Side-chain swaps in a nanobody against a DUF1573 domain-containing protein

The target was a DUF1573 domain-containing protein from Cytophagia: MSYLKSFLWVCLAVGLACCGSNQDKAATASSLSDKMPKIVFEDSVKNVDFGALVEGDTVQRNFKFSNAGEFPLIINNVSTSCGCTVPQWPRDPIAPGESASIVVKFNSRGKVGSQAKAVSIYANTDPAVTEITFRAEVAPKAGL

The starting nanobody, numbered sequentially rather than by an antibody scheme, was: EVQLVESGGGLVQAGGSLRLSCVASGIIPEDAILAWYRQPPGNERDWVATIWLKGTLYADSVKGRFTVSRDNAKNTLYLQMNSLEPEDTATYYCWDYFRRIWGQGTLVTVSS

The two are predicted to dock like this:
Amino acid sequence: MSYLKSFLWVCLAVGLACCGSNQDKAATASSLSDKMPKIVFEDSVKNVDFGALVEGDTVQRNFKFSNAGEFPLIINNVSTSCGCTVPQWPRDPIAPGESASIVVKFNSRGKVGSQAKAVSIYANTDPAVTEITFRAEVAPKAGL
Amino acid sequence: EVQLVESGGGLVQAGGSLRLSCVASGIIPEDAILAWYRQPPGNERDWVATIWLKGTLYADSVKGRFTVSRDNAKNTLYLQMNSLEPEDTATYYCWDYFRRIWGQGTLVTVSS
């Protein structure tokens, strides 16, 4: 399948001064070089509270976002500050106006105390790196 | 349908350099988003570098050592790999994000 079909939605507002042959016109005089994806999260991604946990708990948070820009959004990679954090992300391009999620799982085994972690999203955005940060309070399992 | 074929892999000593090529069998649009990935032995494919209309992006592990580029006239994507380390040992693949096609891969082995 040609990926040109995914651009038809992006190019609907293309404006060129060419009567009857304006298949290539850019939206409001914009060109493809001016179009950018834009990652917009539904909720805050700064210092997200994963809650109070007991050591050994695994918790999962879904970070829903949309591409509010005018170009397909590509997530190249998602990296984490420790192996206790496991991200999942969409591998396909996310079209303008479409939504997706980044899933973050945190394994609290061996992580008693106050925890602060970061997840870095590498994408074709400006800036190229978007950070999700979260915290958790992990209690020892003993004394249940 | 368009095919991607990687070449230029081989055995190289640590500190050495290699240039990988990925040749497409058809025209790659100027606005395509193209990438290099690598699969170390026994591991999943990891992102290495991406080139698109507005520039390039690199994984932290290769930034400053690897350079992605393209030659539109030759329908070819390149990866210049400098200061190679044993941890760079992998099968390297090129990827077209929009067409969702992989190349066949080229093996790079970096000896210590």
């Amino acid at each position: 399948m040609s990926y040109l079909k995914s651009f038809l939605w992006v190019c609907l507002a293309v404006g060129l001064a060419c009567c009857g042959s304006n298949q290539d016109k850019a939206a409001t005089a914009s060109s493809l070089s001016d179009k950018m994806p834009k990652i917009v999260f539904e909720d805050s991604v700064k210092n997200v509270d994963f809650g109070a946990l007991v050591e050994g708990d695994t918790v999962q948070r879904n970070f829903k976002f949309s591409n509010a820009g005018e170009f397909p959004l590509i997530i190249n990679n998602v990296s984490t500050s420790c192996g206790c954090t496991v991200p999942q992300w969409p591998r396909d391009p996310i079209a303008p106006g479409e939504s997706a999620s980044i899933v973050v799982k945190f394994n609290s085994r061996g992580k008693v105390g106050s925890q602060a972690k970061a997840v870095s999203i590498y994408a074709n955005t400006d800036p190229a790196v978007t950070e999700i940060t979260f915290r958790a309070e992990v209690a020892p399992k003993a004394g249940l | 349908e368009v095919q991607l074929v990687e070449s230029g892999g081989g055995l190289v000593q640590a500190g050495g350099s290699l240039r990988l090529s990925c040749v497409a069998s058809g025209i790659i649009p100027e606005d395509a988003i193209l990438a290099w990935y690598r699969q170390p032995p026994g591991n999943e494919r990891d992102w290495v570098a991406t080139i698109w209309l507005k520039g390039t992006l690199y994984a932290d592990s290769v930034k400053g050592r690897f350079t992605v580029s393209r030659d539109n006239a030759k329908n070819t994507l390149y990866l210049q790999m400098n200061s190679l380390e044993p941890e760079d040992t992998a099968t390297y693949y090129c990827w077209d994000y929009f067409r969702r096609i992989w190349g066949q891969g080229t093996l790079v082995t970096v000896s210590s």

All structures and outcomes here were computed, with each effect resting on a predicted interface rather than a measurement.

In the first trial, with K54→R and R100→K, the binder was predicted to bind more readily. In CDR2, R54 kept lysine's hydrogen bond to the backbone of target S33 and its packing on S33 and M36, but lost D34. In CDR3, K100 preserved the salt bridge to target D92. These nearly unchanged contacts did not explain the gain. The variant became the parent.

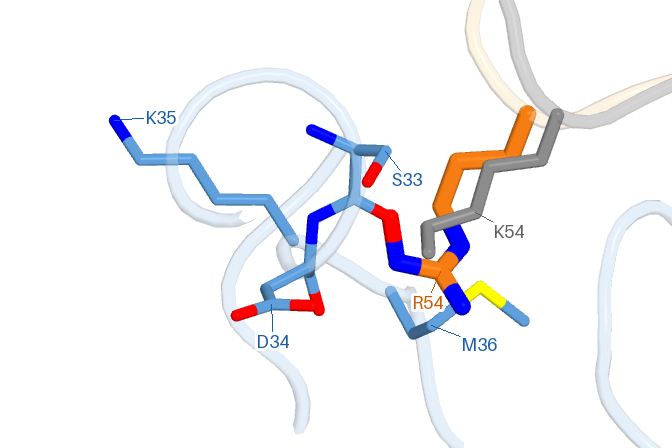
K54→R beside target S33, D34, K35 and M36, with the old side chain gray, the new one orange and target residues blue. In every panel, a dashed line is a polar contact in that particular model; some don't hold up in repeat predictions, and the text doesn't count them.

The binder bearing I33→M and T50→L was expected to stick far worse than the parent, and could not be placed with confidence. I33 in CDR1 had lain against target F71 and I74, while T50 in CDR2 had hydrogen-bonded to target N76. Leucine cannot make that bond, though the more flexible methionine may also have cost something.

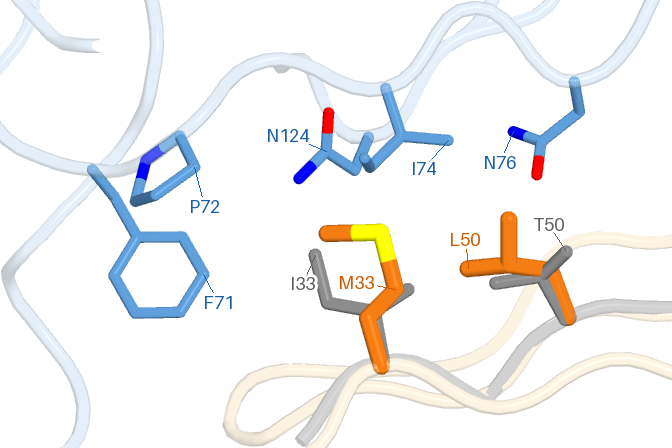
I33→M and T50→L near target F71, I74 and N76, with the variant laid onto the parent's pose.

Predicted binding strength for the R54→L, Y97→F and F98→L variant was higher than the parent's. L54 gave up the bond to target S33 and nestled against L32, M36 and F71, a greasy patch that plausibly suits leucine better than a charged group. In CDR3, F97 stayed on target I74 without tyrosine's bond to N76, and L98 still covered target P72 and P93. Binder L53 also reached target F71 as binder I33 left it. No swap could be credited alone, and all three went into the new parent.

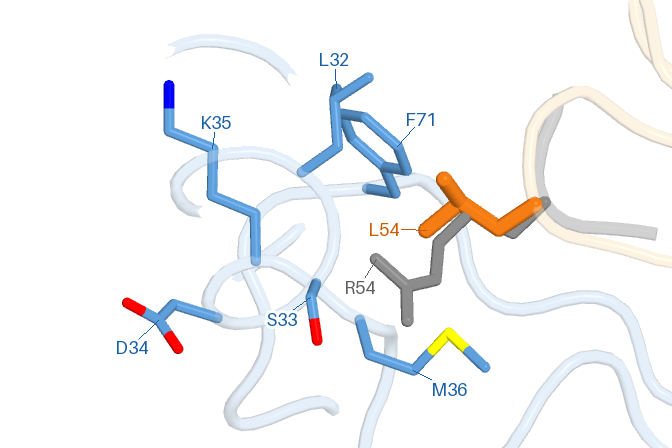
R54→L among target L32, S33, M36 and F71.

Given T50→D and L53→I, the binder was predicted to bind far less readily. D50 still hydrogen-bonded to target N76, so that bond alone was not enough. In CDR2, I53 only grazed target L32 and F71, and framework residue W47 came off target Y122. A partly buried charge or a poorly fitting branched side chain could have been responsible.

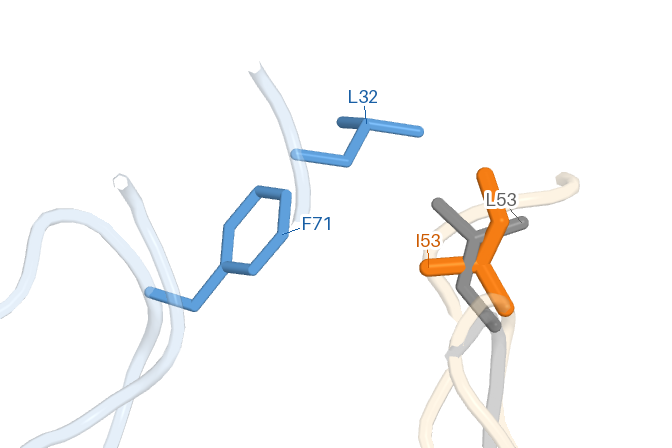
L53→I beside target L32 and F71.

The binder carrying L53→E, L98→D and K100→R was modelled as sticking far worse than the parent, with no reliable pose. Arginine had already paired with target D92 in the starting design, which pointed to the acids. They replaced leucines resting on target F71 and on P72 and P93, nonpolar rings that offer little to compensate a carboxylate for lost water.

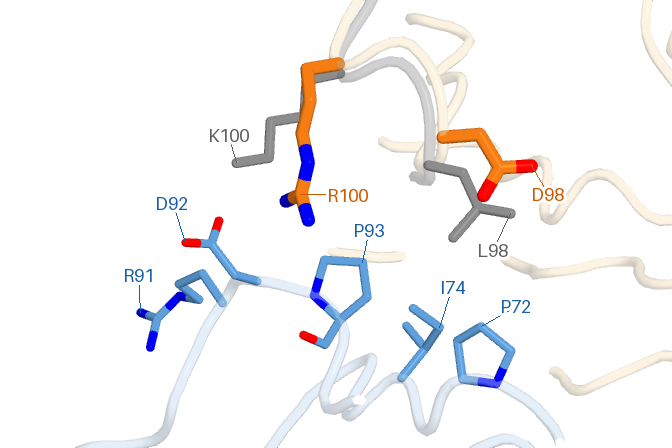
K100→R and L98→D near target P72, D92 and P93, with the variant laid onto the parent's pose.

For the W52→V, L54→E and L57→K variant, computed binding strength fell far below the parent's, and the placement was uncertain. All three swaps were in CDR2. W52 had spanned target M36, P37, F71 and N124, much more than valine could cover. The other two put charges where L54 had met the greasy patch and L57 had met target A123, N124 and A128. Any of them might have been enough.

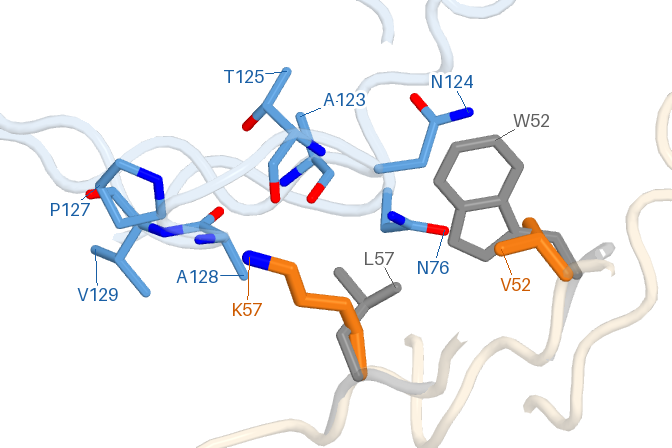
L57→K and W52→V near target A123, N124 and A128, with the variant laid onto the parent's pose.

With W52→N and F97→M, the binder was expected to bind far less readily. No dependable complex emerged. Small, polar asparagine was a poor substitute for the broad indole over target M36, P37 and F71, while methionine replaced the rigid ring on target I74. Losing two aromatic faces probably left too little shape to seat the binder.

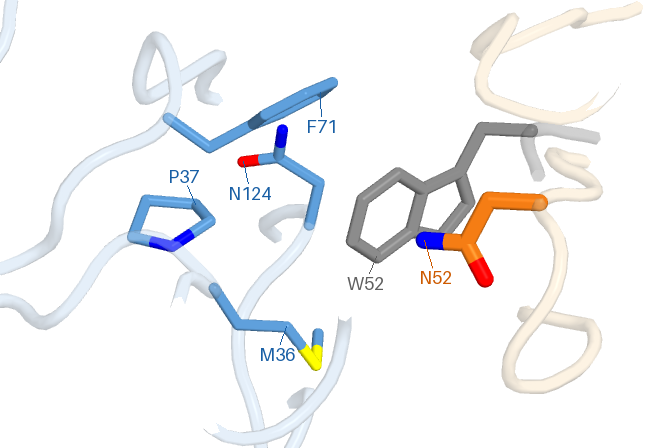
W52→N beside target M36, P37, F71 and N124.

The binder bearing T50→A and L54→H was predicted to stick far worse than the parent. It adopted a different pose, in which A50 merely brushed target F71 and H54 found no lasting partner. The hydroxyl for target N76 and the leucine for L32, M36 and F71 had gone together, so either might have been holding the original orientation.

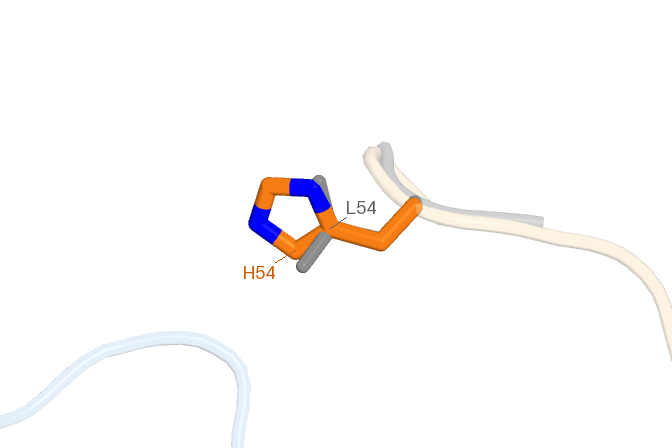
L54→H, with the old binder laid onto the new pose and no target residue close enough to draw.

Modelled binding strength with F97→L and K100→N was far lower than the parent's, and the binder's position was left in doubt. Leucine offered target I74 less surface than phenylalanine had, and neutral asparagine could not form the salt bridge with target D92. The pair likely loosened CDR3 at two points.

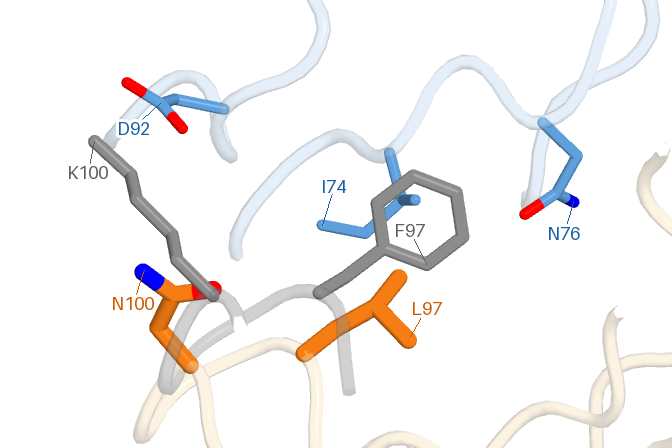
F97→L and K100→N near target I74, N76 and D92.

After T50→L, L57→K and F97→Y, the binder was predicted to bind far less readily. Again there was no trustworthy pose. Tyrosine at 97 had been accommodated earlier, so suspicion fell on the other two swaps, which removed the hydrogen bond to target N76 and brought a charge to target A123, N124 and A128.

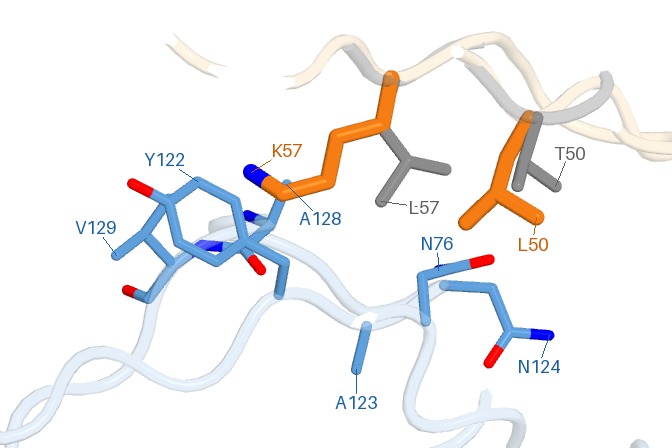
L57→K and T50→L near target N76, A123, N124 and A128, with the variant laid onto the parent's pose.

The binder carrying T50→I, L53→M and F97→T was expected to stick worse than the parent. It docked differently: I50 lay on target P72 and I74, M53 skimmed target N76, and T97 moved from target I74 to N124. Isoleucine keeps threonine's branching without its hydroxyl, so the missing bond may have contributed, as may the loss of the ring at 97.

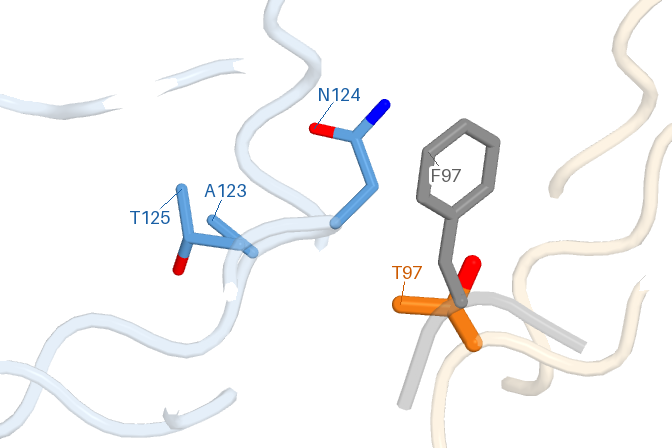
F97→T near target A123, N124 and T125, with the old binder laid onto the new pose.

Predicted binding strength for the L54→N and L98→Q variant was far below the parent's, with no convincing placement. Both swaps put amides against nonpolar surfaces, one at target L32, M36 and F71 and the other at target P72 and P93. Roughly keeping the size while adding polarity was apparently not enough, even without a charge.

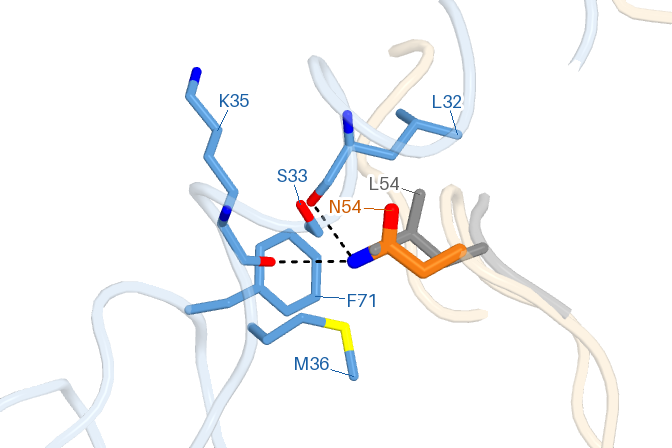
L54→N beside target L32, M36 and F71.

With L54→Y, L57→H and K100→R, the binder was modelled as binding far less readily. Its pose could not be settled. Arginine preserved the charge for target D92, making CDR2 the likelier source of trouble. Tyrosine may have fitted poorly among target L32, M36 and F71, or histidine may have been too polar a replacement for the leucine on target A123, N124 and A128.

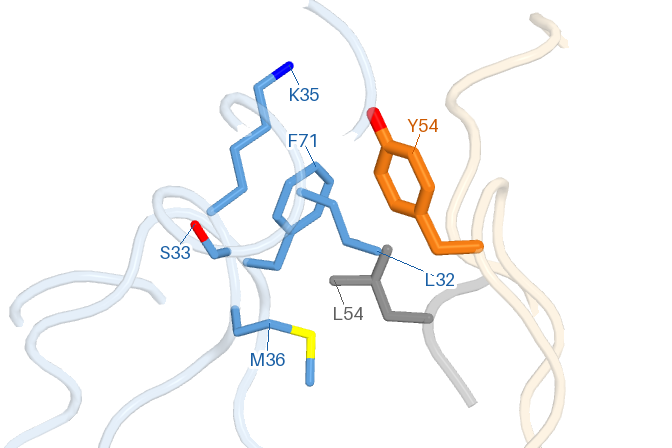
L54→Y beside target L32, M36 and F71.

The binder bearing L53→F, F97→L and K100→P was predicted to stick worse than the parent. F53 covered target L32 as well as F71, and L97 held on to target I74, but proline abandoned the salt bridge to D92. Binder D31 and I33 moved onto target F71, while I33 lost target I74 and L54 lost F71. The added packing seemingly did not repay those losses.

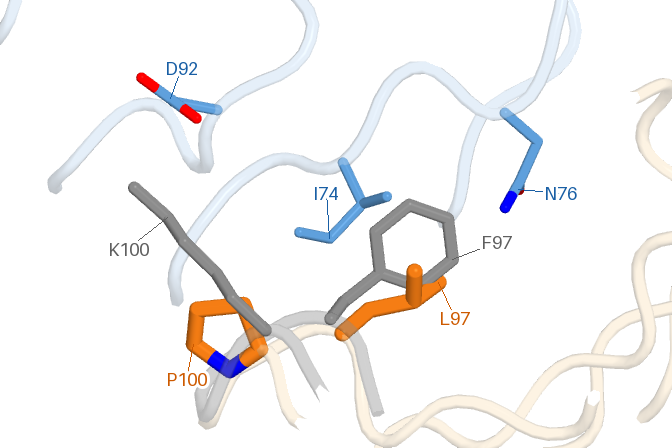
F97→L and K100→P near target I74, N76 and D92.

Computed binding strength for the W52→Y and K100→S variant was far lower than the parent's. Y52 retained target N124 but no longer reached M36, P37 or F71, and S100 made no stable contact. Binder L53 and L54 also left target F71, despite binder D31 and I33 arriving there and L57 gaining target Y122. A single ring apparently could not do the indole's job, though the salt bridge disappeared at the same time.

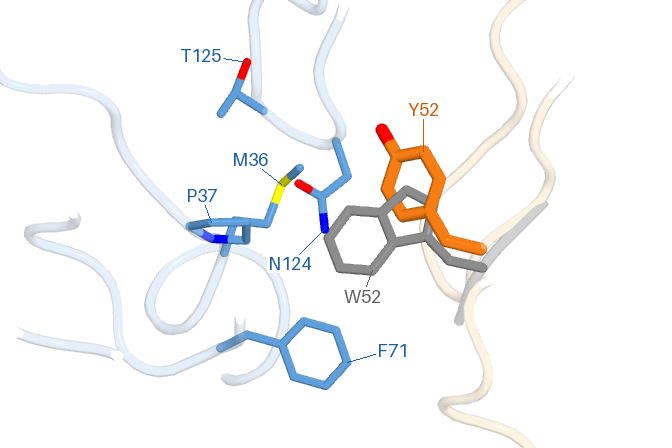
W52→Y beside target M36, P37, F71 and N124.

Given L53→Q and L54→F, the binder was expected to bind far less readily. Q53 stayed on target F71, F54 kept L32 and F71 while trading M36 for K35, and binder D31 and I33 gained F71. The contacts did not readily explain so large a drop. An amide against the aromatic ring, or phenylalanine's departure from M36, may have mattered.

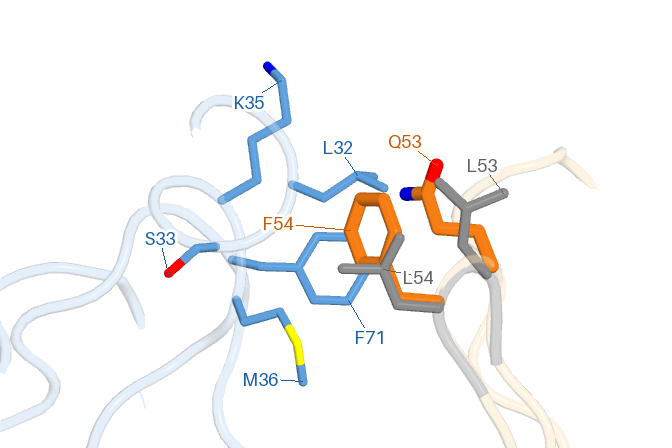
L54→F and L53→Q beside target L32, K35, M36 and F71.

The binder carrying L57→Y and K100→R was predicted to stick better than the parent. Y57 lay against target N124 and A128, giving up A123, and R100 maintained the salt bridge to target D92. Binder L53 no longer touched target F71. Tyrosine's flat face may have suited this partly polar surface, but the contacts showed no obvious gain and neither swap was tried alone. Both were kept.

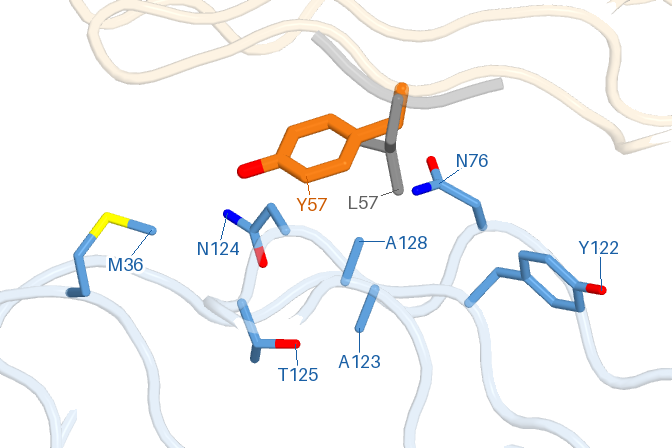
L57→Y near target A123, N124 and A128.

That variant was the best of the run, with a confidently modelled interface and predicted binding far better than at the start. Position 100 had returned to arginine, leaving K54→L, L57→Y, Y97→F and F98→L as the net changes.

Its sequence was: EVQLVESGGGLVQAGGSLRLSCVASGIIPEDAILAWYRQPPGNERDWVATIWLLGTYYADSVKGRFTVSRDNAKNTLYLQMNSLEPEDTATYYCWDFLRRIWGQGTLVTVSS

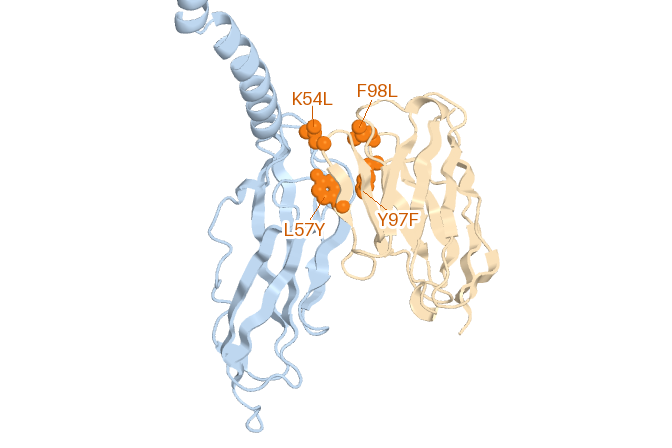
The whole final complex, with the target pale blue, the binder pale orange and side chains that differ from the start as orange spheres.

The predictions favored a largely hydrophobic binding face with a few polar anchors, although swaps always came in groups, so each positional preference is an inference. In CDR2, they favored tryptophan at 52 across target M36, P37, F71 and N124, leucine at 53 and 54, with 54 against target L32, M36 and F71, and tyrosine or leucine at 57 over target N124 and A128. Binder I33 and an aromatic ring at 97 covered target I74, while a hydrophobic residue at 98 covered target P72 and P93.

The favored anchors were threonine at 50 for target N76 and arginine or lysine at 100 for target D92. Framework residues W47, on target N76, N77 and Y122, and D60, hydrogen-bonded to Y122, also contributed contacts but were never varied. The predictions argued against replacing T50, shrinking W52, removing the positive charge at 100, placing acids or amides at 53, 54 or 98, enlarging L54 to an aromatic ring, or putting lysine or histidine at 57.